# Mutating a nanobody against a gluconate 2-dehydrogenase subunit 3 family protein

The target is a gluconate 2-dehydrogenase subunit 3 family protein from a Deltaproteobacteria bacterium.

Target sequence: MFSEREKEILWGIMAPAMPGHPAQRAQFERALGEMAALLATADRSISLAVRLLLHLFDQSARLANWRMRPFARLSPKRQERYVVSWSRSRFYAKRMAIRSLMMLFMVHFYADPEVKSSLGFLERQSIPPWPEALR

Starting nanobody, numbered sequentially along the chain: QVQLVESGGALVQPGGSLRLSCAASGFTFFFADPRWYRQAPGKEREWVAGMQAVLGITSYEDSVKGRFTISRDDARNTVYLQMNSLKPEDTAVYYCNVRYRGDYWGQGTQVTVSS

Modelled complex:
């Protein structure tokens, strides 16, 4: 089971990748519960590694900003930039760690029938406002 | 500000190939699911292709499957649509779209397939 701090870290990582509004928080919490349940029945060393990675990622952000704030305390824009910096790091371990974590969560997120239904609906019902002269 | 700019539209002969580009500023495609739409004269806008950014899953409208390929260059923050074996019915204005805290569209690029 993820602590509230661990949930906050994961939310900061994943929120830009979920089409955003308050209803997505409930779907996030459900997916997180399923991810935690899988980790609890799988290899315990993997569960520990995932949780340690979250805290390492959170605390390591202190070194990337002058106010020494952890990832969870960064603004949404700074959180986004920090995630991207790991995904583009010269270090293979950082690139794989952040991508594996995001993919592991997203598998559970898109397994939710409500999420799959709304995604398919969005794909077919995503009729843009015609921004005539504007953008 | 979020901005999308399409380019690469041209006049090509049937059977030809063309690559469209969609350059983004104000956000990164790393988090966003890019999509391509098109609108032919006298028709409603239709979805053509999409990519799920995190999982890398692509999907395509049946009429373009096997001929069109969506791809992404993270270094250039640009999404591409490679269009092969073009047919006259592919003639349309092609639009890049992304949902990132809102729906954003480019202004479109014209593709004309004619002999």
């Amino acid at each position: 089971m993820f602590s509230e701090r661990e949930k906050e870290i994961l939310w900061g990582i994943m929120a830009p990748a979920m089409p955003g509004h308050p209803a997505q928080r409930a779907q996030f919490e459900r997916a997180l519960g399923e991810m935690a349940a899988l980790l609890a029945t799988a290899d315990r060393s993997i569960s520990l590694a995932v949780r340690l990675l979250l805290h390492l990622f959170d605390q390591s952000a202190r070194l990337a900003n002058w106010r020494m704030r952890p990832f969870a305390r960064l603004s949404p824009k700074r959180q986004e930039r920090y995630v991207v910096s790991w995904s583009r790091s010269r270090f293979y371990a950082k690139r794989m760690a952040i991508r594996s974590l995001m993919m592991l969560f997203m598998v559970h997120f898109y397994a939710d029938p409500e999420v799959k239904s709304s995604l398919g609906f969005l794909e077919r019902q995503s009729i843009p406002p015609w921004p005539e002269a504007l953008r | 500000q979020v901005q999308l700019v399409e380019s690469g539209g041209a006049l090509v002969q049937p059977g030809g190939s063309l690559r469209l580009s969609c350059a983004a500023s104000g956000f990164t495609f790393f988090f966003a699911d890019p999509r391509w739409y098109r609108q032919a004269p006298g028709k409603e806008r239709e979805w053509v292709a999409g990519m799920q950014a995190v999982l890398g899953i692509t999907s395509y409208e049946d009429s373009v499957k096997g001929r069109f390929t969506i791809s992404r260059d993270d270094a250039r923050n640009t999404v591409y649509l490679q269009m092969n074996s073009l047919k006259p019915e592919d003639t349309a204005v092609y639009y890049c779209n992304v949902r990132y805290r809102g729906d954003y569209w480019g202004q479109g690029t014209q593709v004309t397939v004619s002999s």

All structures and outcomes here are predicted by a model, and none is measured experimentally.

## 1. Phe31Trp, Tyr100Phe and Tyr104Arg

The binder's Phe31, in CDR1, rests against target Pro16, Ala17, Glu80, Val83, Val84 and Met102. In CDR3, Tyr100 touches and hydrogen-bonds to target Glu80, while Tyr104 has no stable partner. What happens when they become tryptophan, phenylalanine and arginine, respectively?

The design is strongly disfavored by the calculation, and the starting nanobody remains the current lead. No reliable binding arrangement emerges. Tryptophan may crowd its site, and phenylalanine lacks tyrosine's hydrogen-bonding hydroxyl, but the three effects cannot be separated.

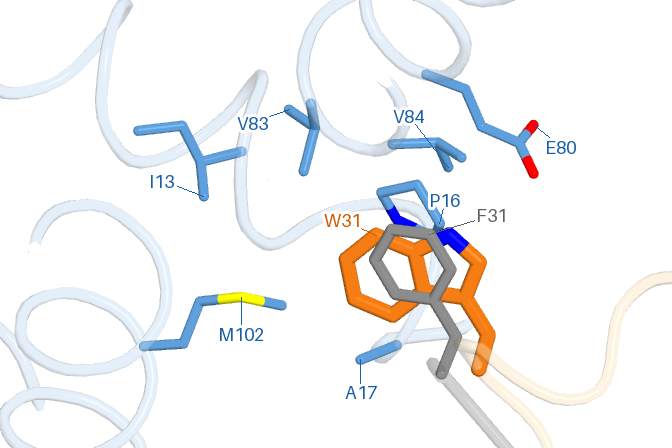
Phe31Trp is shown with the old side chain gray, the new one orange, and target residues, including Pro16, Val84 and Met102, blue. Dashes in these pictures mark polar contacts in a single prediction; the discussion ignores those that don't recur across predictions.

## 2. Phe31Gln, Arg35Ser and Tyr104Ala

Binder Phe31 occupies a mostly nonpolar patch, Arg35 in CDR1 grazes target Ser126, and Tyr104 makes no lasting contact. How does a design with glutamine, serine and alanine at these positions fare?

It is a much poorer predicted binder and is dropped. The model cannot place it on the target with confidence. A polar amide plausibly suits the patch around target Val84 and Met102 badly, though the other mutations may contribute.

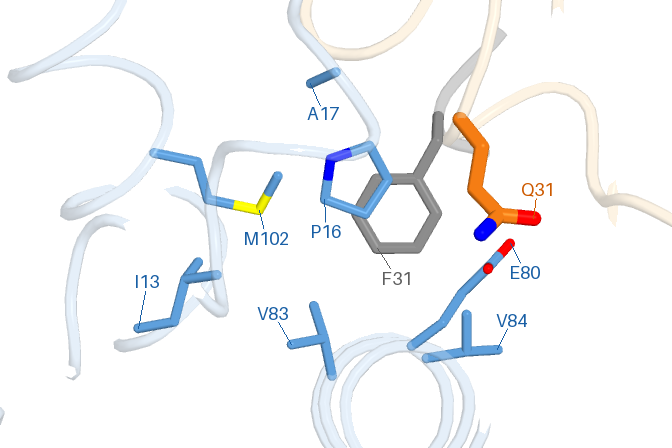
Phe31Gln is overlaid on the earlier design's pose, beside target Pro16, Val84 and Met102.

## 3. Thr28Glu, Phe31Leu and Asp103Asn

In the binder's CDR1, Thr28 brushes target Glu80, Val84 and Arg88, and Phe31 covers its nonpolar patch. Asp103 in CDR3 has no regular partner. What follows from substituting glutamate, leucine and asparagine, respectively?

Predicted binding is improved, and this design becomes the current lead. The nanobody shifts, with Glu28 lying against target Val84 and forming a salt bridge to Arg88. Leu31 retains contact with target Met102, and Asn103 just reaches target Ile127. Binder Ala53 and Leu55 gain target Ala17 and Val107, respectively, while binder Phe30 leaves target Ser87 and Met102. The new charge pair and a smaller hydrophobe may seat the loop better, but no single mutation can take the credit.

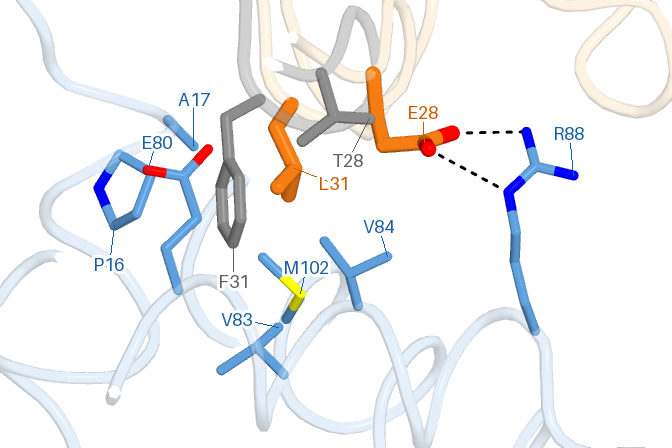
Phe31Leu and Thr28Glu appear with target Glu80, Val84, Arg88 and Met102.

## 4. Phe29Leu

Binder Phe29 lies in CDR1 but makes no consistent contact with the target. Does exchanging its ring for leucine matter?

Predicted binding is essentially unchanged, and the current lead keeps Phe29. Leucine also stays off the target. Binder Leu31 gains contact with target Glu80, while binder Arg99 loses target Leu122. Either hydrophobe seems acceptable here.

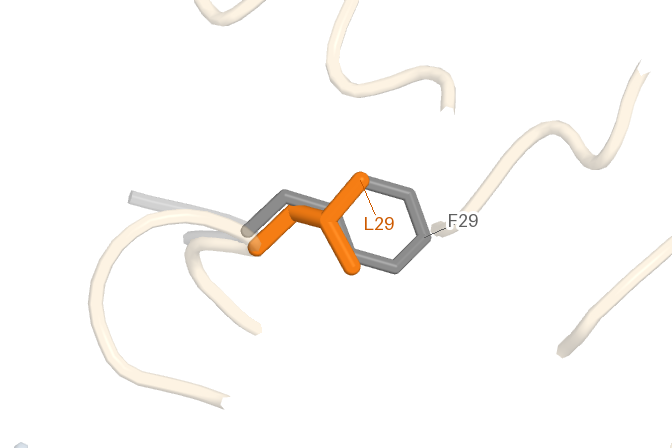
Phe29Leu is shown with no target residue near enough to draw.

## 5. Tyr100Ile

The binder's Tyr100 lies against target Glu80 and hydrogen-bonds to it. What does a branched, nonpolar isoleucine do here?

The mutation is expected to reduce affinity and is not kept. Ile100 only skims Glu80, and binder Arg99 loses contact with target Leu122. Isoleucine has neither tyrosine's reach nor a hydroxyl to offer the carboxylate, which probably accounts for the decline.

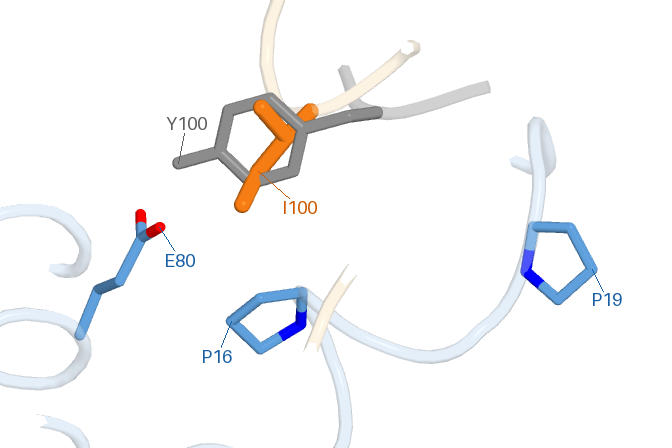
Tyr100Ile is drawn beside target Pro16, Pro19 and Glu80.

## 6. Arg101Asp

Arg101, in the binder's CDR3, forms a salt bridge with target Glu80. What is the effect of reversing its charge?

The design performs about equally in silico, so the current lead stands. Asp101 finds no lasting partner. However, binder Leu31 gains target Pro16 and Glu80, and framework Tyr37 bonds to the backbone of target Ser126, while binder Arg99 loses target Leu122. The salt bridge may be worth little, as is common for charge pairs exposed to water, or the gains may offset its loss.

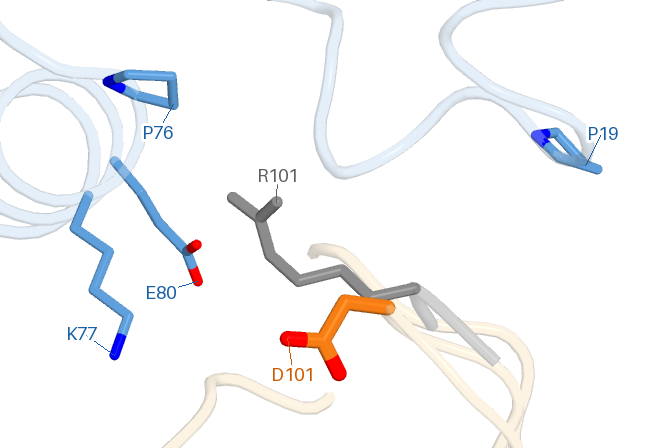
Arg101Asp is shown near target Pro76, Lys77 and Glu80.

## 7. Gln52Ile

In CDR2, binder Gln52 leans on target Tyr110. How does isoleucine compare beside this aromatic ring?

It underperforms in silico, and Gln52 stays. Ile52 still meets Tyr110 and binder Tyr100 gains target Pro16, but binder Ala53 and Leu55 lose target Ala17 and Met103, respectively. Branching close to the backbone may disturb the fit of these CDR2 neighbors.

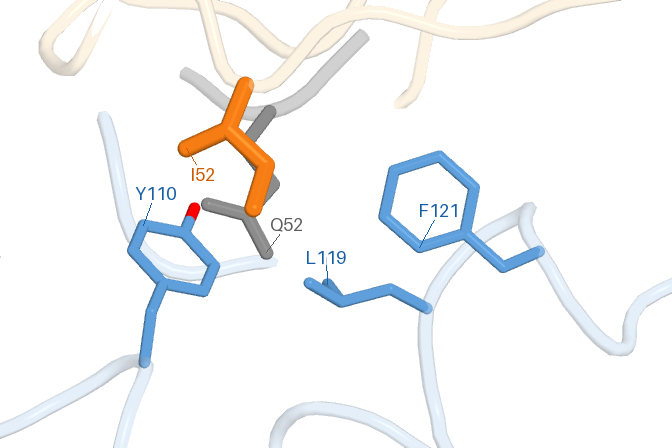
Gln52Ile appears with target Tyr110, Leu119 and Phe121.

## 8. Leu31Ser

Binder Leu31 sits against target Met102. What happens with a small, polar serine in its place?

Predicted binding is sharply reduced, and leucine is retained. The model gives no dependable pose from which to read contacts. Serine probably leaves the nonpolar patch uncovered, and because it is the only mutation, this design shows that position 31 matters in its own right.

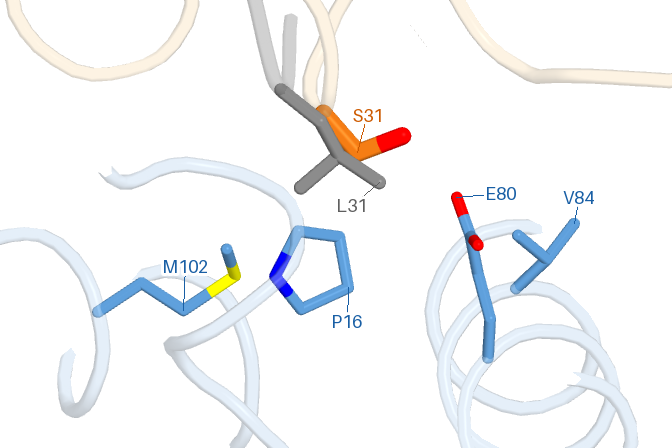
Leu31Ser is drawn among target Pro16, Glu80, Val84 and Met102.

## 9. Asp33Glu

Asp33, in the binder's CDR1, hydrogen-bonds to target Tyr110. What comes of lengthening it by one methylene while keeping its charge?

The design is favored by the calculation and takes over as the current lead. Glu33 keeps the hydrogen bond and also nestles against target Pro19, Tyr110 and Leu119. As the nanobody repositions, its Arg35 bonds to the backbone of target Leu119, its Tyr100 makes a backbone-to-backbone bond with target Gly20, and its Leu31 meets target Glu80. Binder Ala53 loses target Ala17. The extra length likely lets the side chain fill space while its carboxylate still reaches the tyrosine.

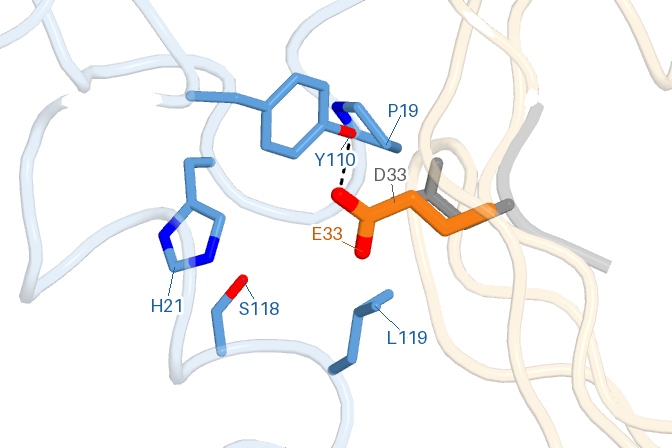
Asp33Glu is shown with target Pro19, Tyr110 and Leu119.

## 10. Leu55Gly, Ser59Thr and Arg99Gly

In CDR2, binder Leu55 contacts target Met103, Met106 and Val107, and Ser59 grazes target Leu119. In CDR3, binder Arg99 lies along target Pro19, Gly20, His21 and Leu122 and bonds to the side chain and backbone of Ser118. What results from glycines at 55 and 99 with threonine at 59?

This is a poorer predicted binder, and none of the mutations is kept. The pose moves, Gly55 scarcely reaches target Met103, and Thr59 and Gly99 have no stable contacts. Removing two large interface side chains is the likely cause, though their shares are unknown.

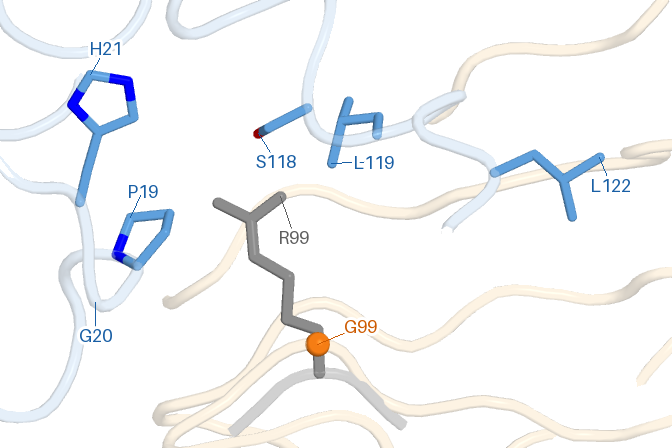
Arg99Gly appears beside target Pro19, His21, Ser118 and Leu122.

## 11. Thr58Pro

Binder Thr58, in CDR2, has no persistent contact with the target. What does proline do at this position?

The design outperforms the current lead in silico and replaces it. Pro58 does not engage the target either, but the framework does: Tyr37 bonds to the backbone of target Phe121 and touches Leu122, and Trp47 bonds to the backbone of target Leu119. The bond between binder Tyr100 and target Gly20 disappears. No direct contact explains the gain, though proline may restrict the backbone in a way that presents the framework better.

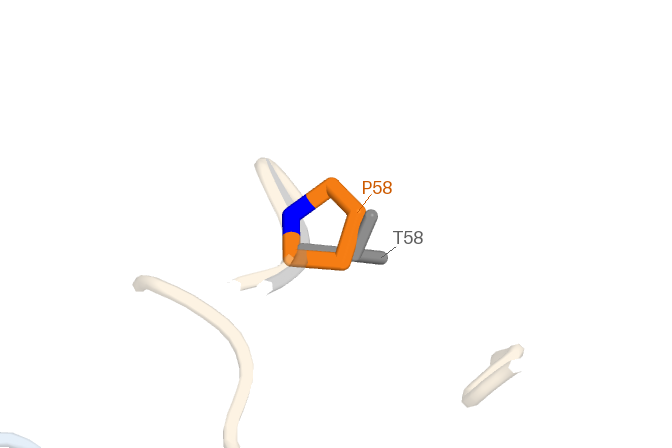
Thr58Pro is shown without target residues, as none lies close enough.

## 12. Asn103His

In the current lead, binder Asn103 hydrogen-bonds to target Glu123, touches target Ser126 and has a backbone hydrogen bond with that serine. How does histidine fare here?

Predicted binding is reduced, so Asn103 remains. His103 only brushes Ser126, binder Arg35 lets go of target Leu119, and binder Tyr37 loses its bond to target Phe121. New contacts, including binder Arg45 with target Trp130, apparently do not compensate. The bulkier ring probably fits this polar network less well than the amide.

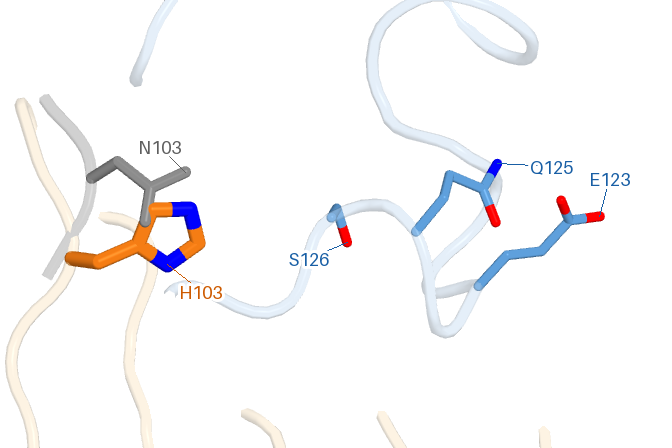
Asn103His is drawn with target Glu123, Gln125 and Ser126.

## 13. Arg99Val

Binder Arg99 now rests on target Pro19 and Ser118, hydrogen-bonds to that serine and forms a salt bridge with target Glu123. What happens when it becomes valine?

The mutation is disfavored by the calculation and set aside. In a shifted pose, Val99 makes only glancing contact with Pro19. Binder Arg35 loses its own salt bridge to Glu123, although binder Asp74 gains one with the target's Arg99. Consistent with the earlier glycine design, the position seems to need arginine's reach and polar tip.

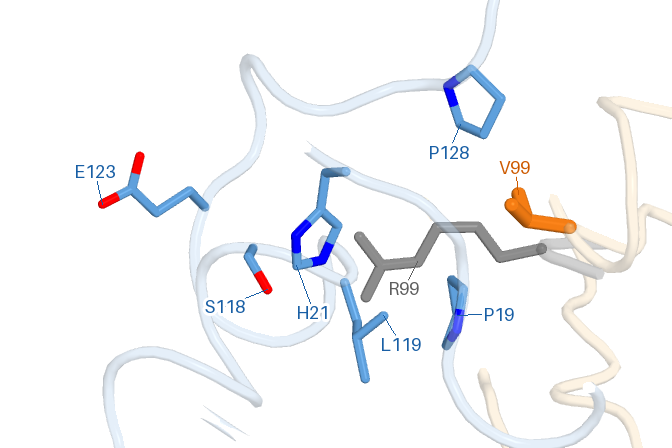
Arg99Val is shown near target Pro19, Ser118 and Glu123.

## 14. Val54Gln

Val54, in the binder's CDR2, sits among target Met102, Met103 and Met106. What is the effect of a longer, polar glutamine?

It is expected to reduce affinity greatly, and valine stays. Gln54 touches Met102 and Met106 but not Met103. Binder Arg99 and Asn103 also lose close packing with target Ser118 and Ser126, respectively. The likely cost is burying an amide among methionines, which do little to replace its hydrogen bonds to water.

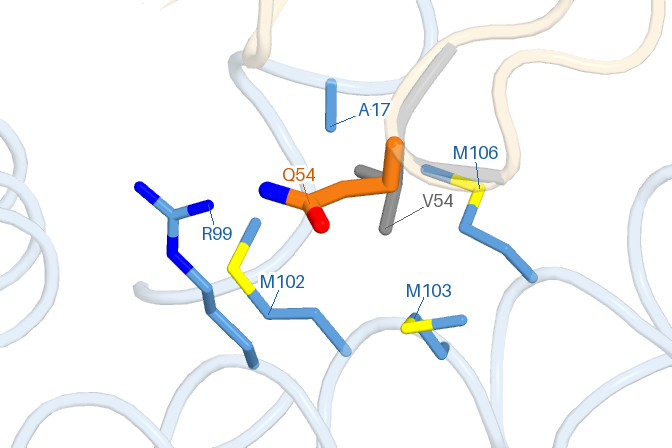
Val54Gln appears with target Met102, Met103 and Met106.

## 15. Glu33Asp

Binder Glu33 contacts target Pro19, Tyr110 and Leu119 and hydrogen-bonds to the tyrosine. With Pro58 now present, what does returning to aspartate do?

The design underperforms by a wide margin in silico and is discarded. Asp33 keeps only the hydrogen bond. The nanobody shifts, and its Arg35 loses both target Leu119 and the salt bridge to Glu123. This suggests that glutamate's length supports the neighboring contacts as well as its own.

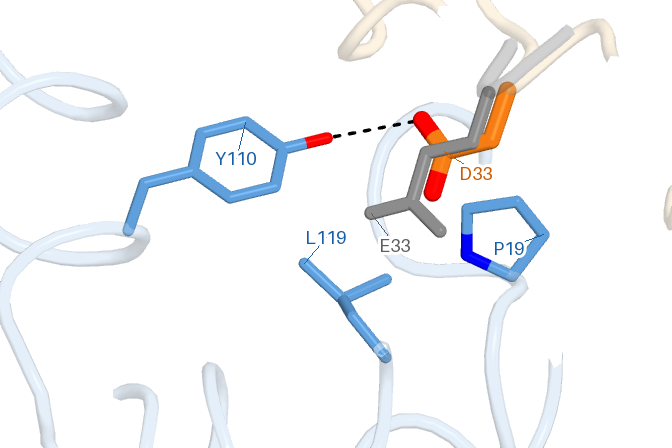
Glu33Asp is drawn beside target Pro19, Tyr110 and Leu119.

## 16. Gln52Pro

Binder Gln52 still lies against target Tyr110. How does proline behave at this point in CDR2?

Predicted binding is greatly reduced, and the current lead is kept. Pro52 maintains the Tyr110 contact, but binder Arg35 loses its salt bridge to target Glu123, and binder Arg99 and Asn103 no longer press against target Ser118 and Ser126. Since isoleucine also preserves the tyrosine contact, both replacements may act by altering the loop's shape.

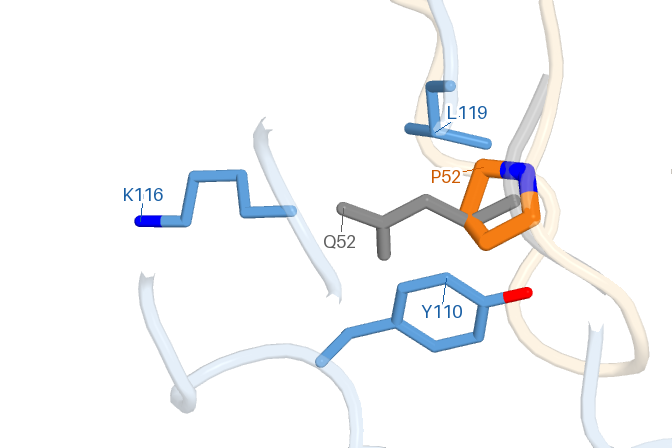
Gln52Pro is shown with target Tyr110, Lys116 and Leu119.

## 17. Glu33Asn

Binder Glu33 spans target Pro19, Tyr110 and Leu119. What follows when a shorter, neutral asparagine takes its place?

The result is a far poorer predicted binder, so Glu33 stays. Asn33 hydrogen-bonds to Tyr110 but loses the packing, the pose moves, and binder Arg35 again parts from target Leu119 and Glu123. Charged aspartate and neutral asparagine behave alike, pointing to insufficient length as their shared problem.

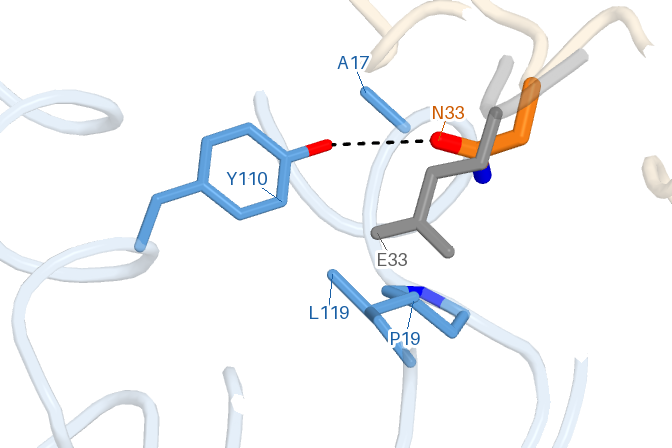
Glu33Asn appears among target Ala17, Pro19, Tyr110 and Leu119.

## The final design and what the target favors

The best design overall is design 11, carrying Thr28Glu, Phe31Leu, Asp33Glu, Thr58Pro and Asp103Asn. It is a far better predicted binder than the starting nanobody, and its interface is modelled with confidence.

Final sequence: QVQLVESGGALVQPGGSLRLSCAASGFEFFLAEPRWYRQAPGKEREWVAGMQAVLGIPSYEDSVKGRFTISRDDARNTVYLQMNSLKPEDTAVYYCNVRYRGNYWGQGTQVTVSS

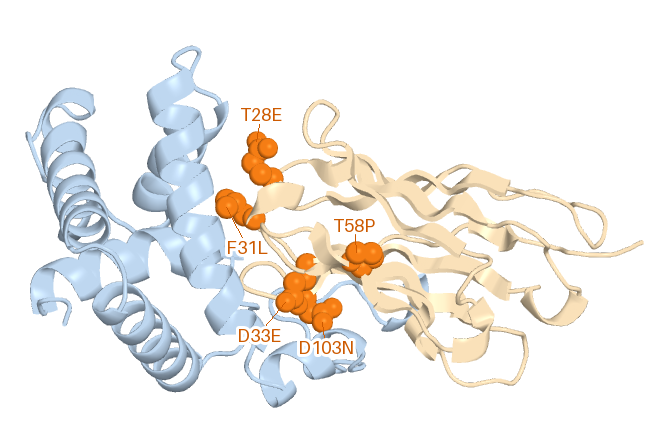
The whole final complex shows the target in pale blue and the binder in pale orange, with side chains that differ from the start as orange spheres.

The predictions favor nonpolar binder residues against the target's methionine-rich helix: Leu31 on Met102, and Val54 and Leu55 around Met103 and Met106. At binder position 33 they favor glutamate, long enough to lie against target Pro19 and Leu119 while bonding to Tyr110.

Along target residues 118 to 126, the favored binder offers a polar network from Arg35, Tyr37, Trp47, Arg99 and Asn103, apparently helped indirectly by Pro58. Binder Tyr100 suits target Glu80, and binder Glu28 pairs with target Arg88, though its separate contribution is untested. Binder positions 29 and 101 tolerate the replacements tried.

The calculations argue against polar side chains at binder positions 31 and 54, shorter ones at 33 and 99, isoleucine or proline at 52, isoleucine at 100 and histidine at 103.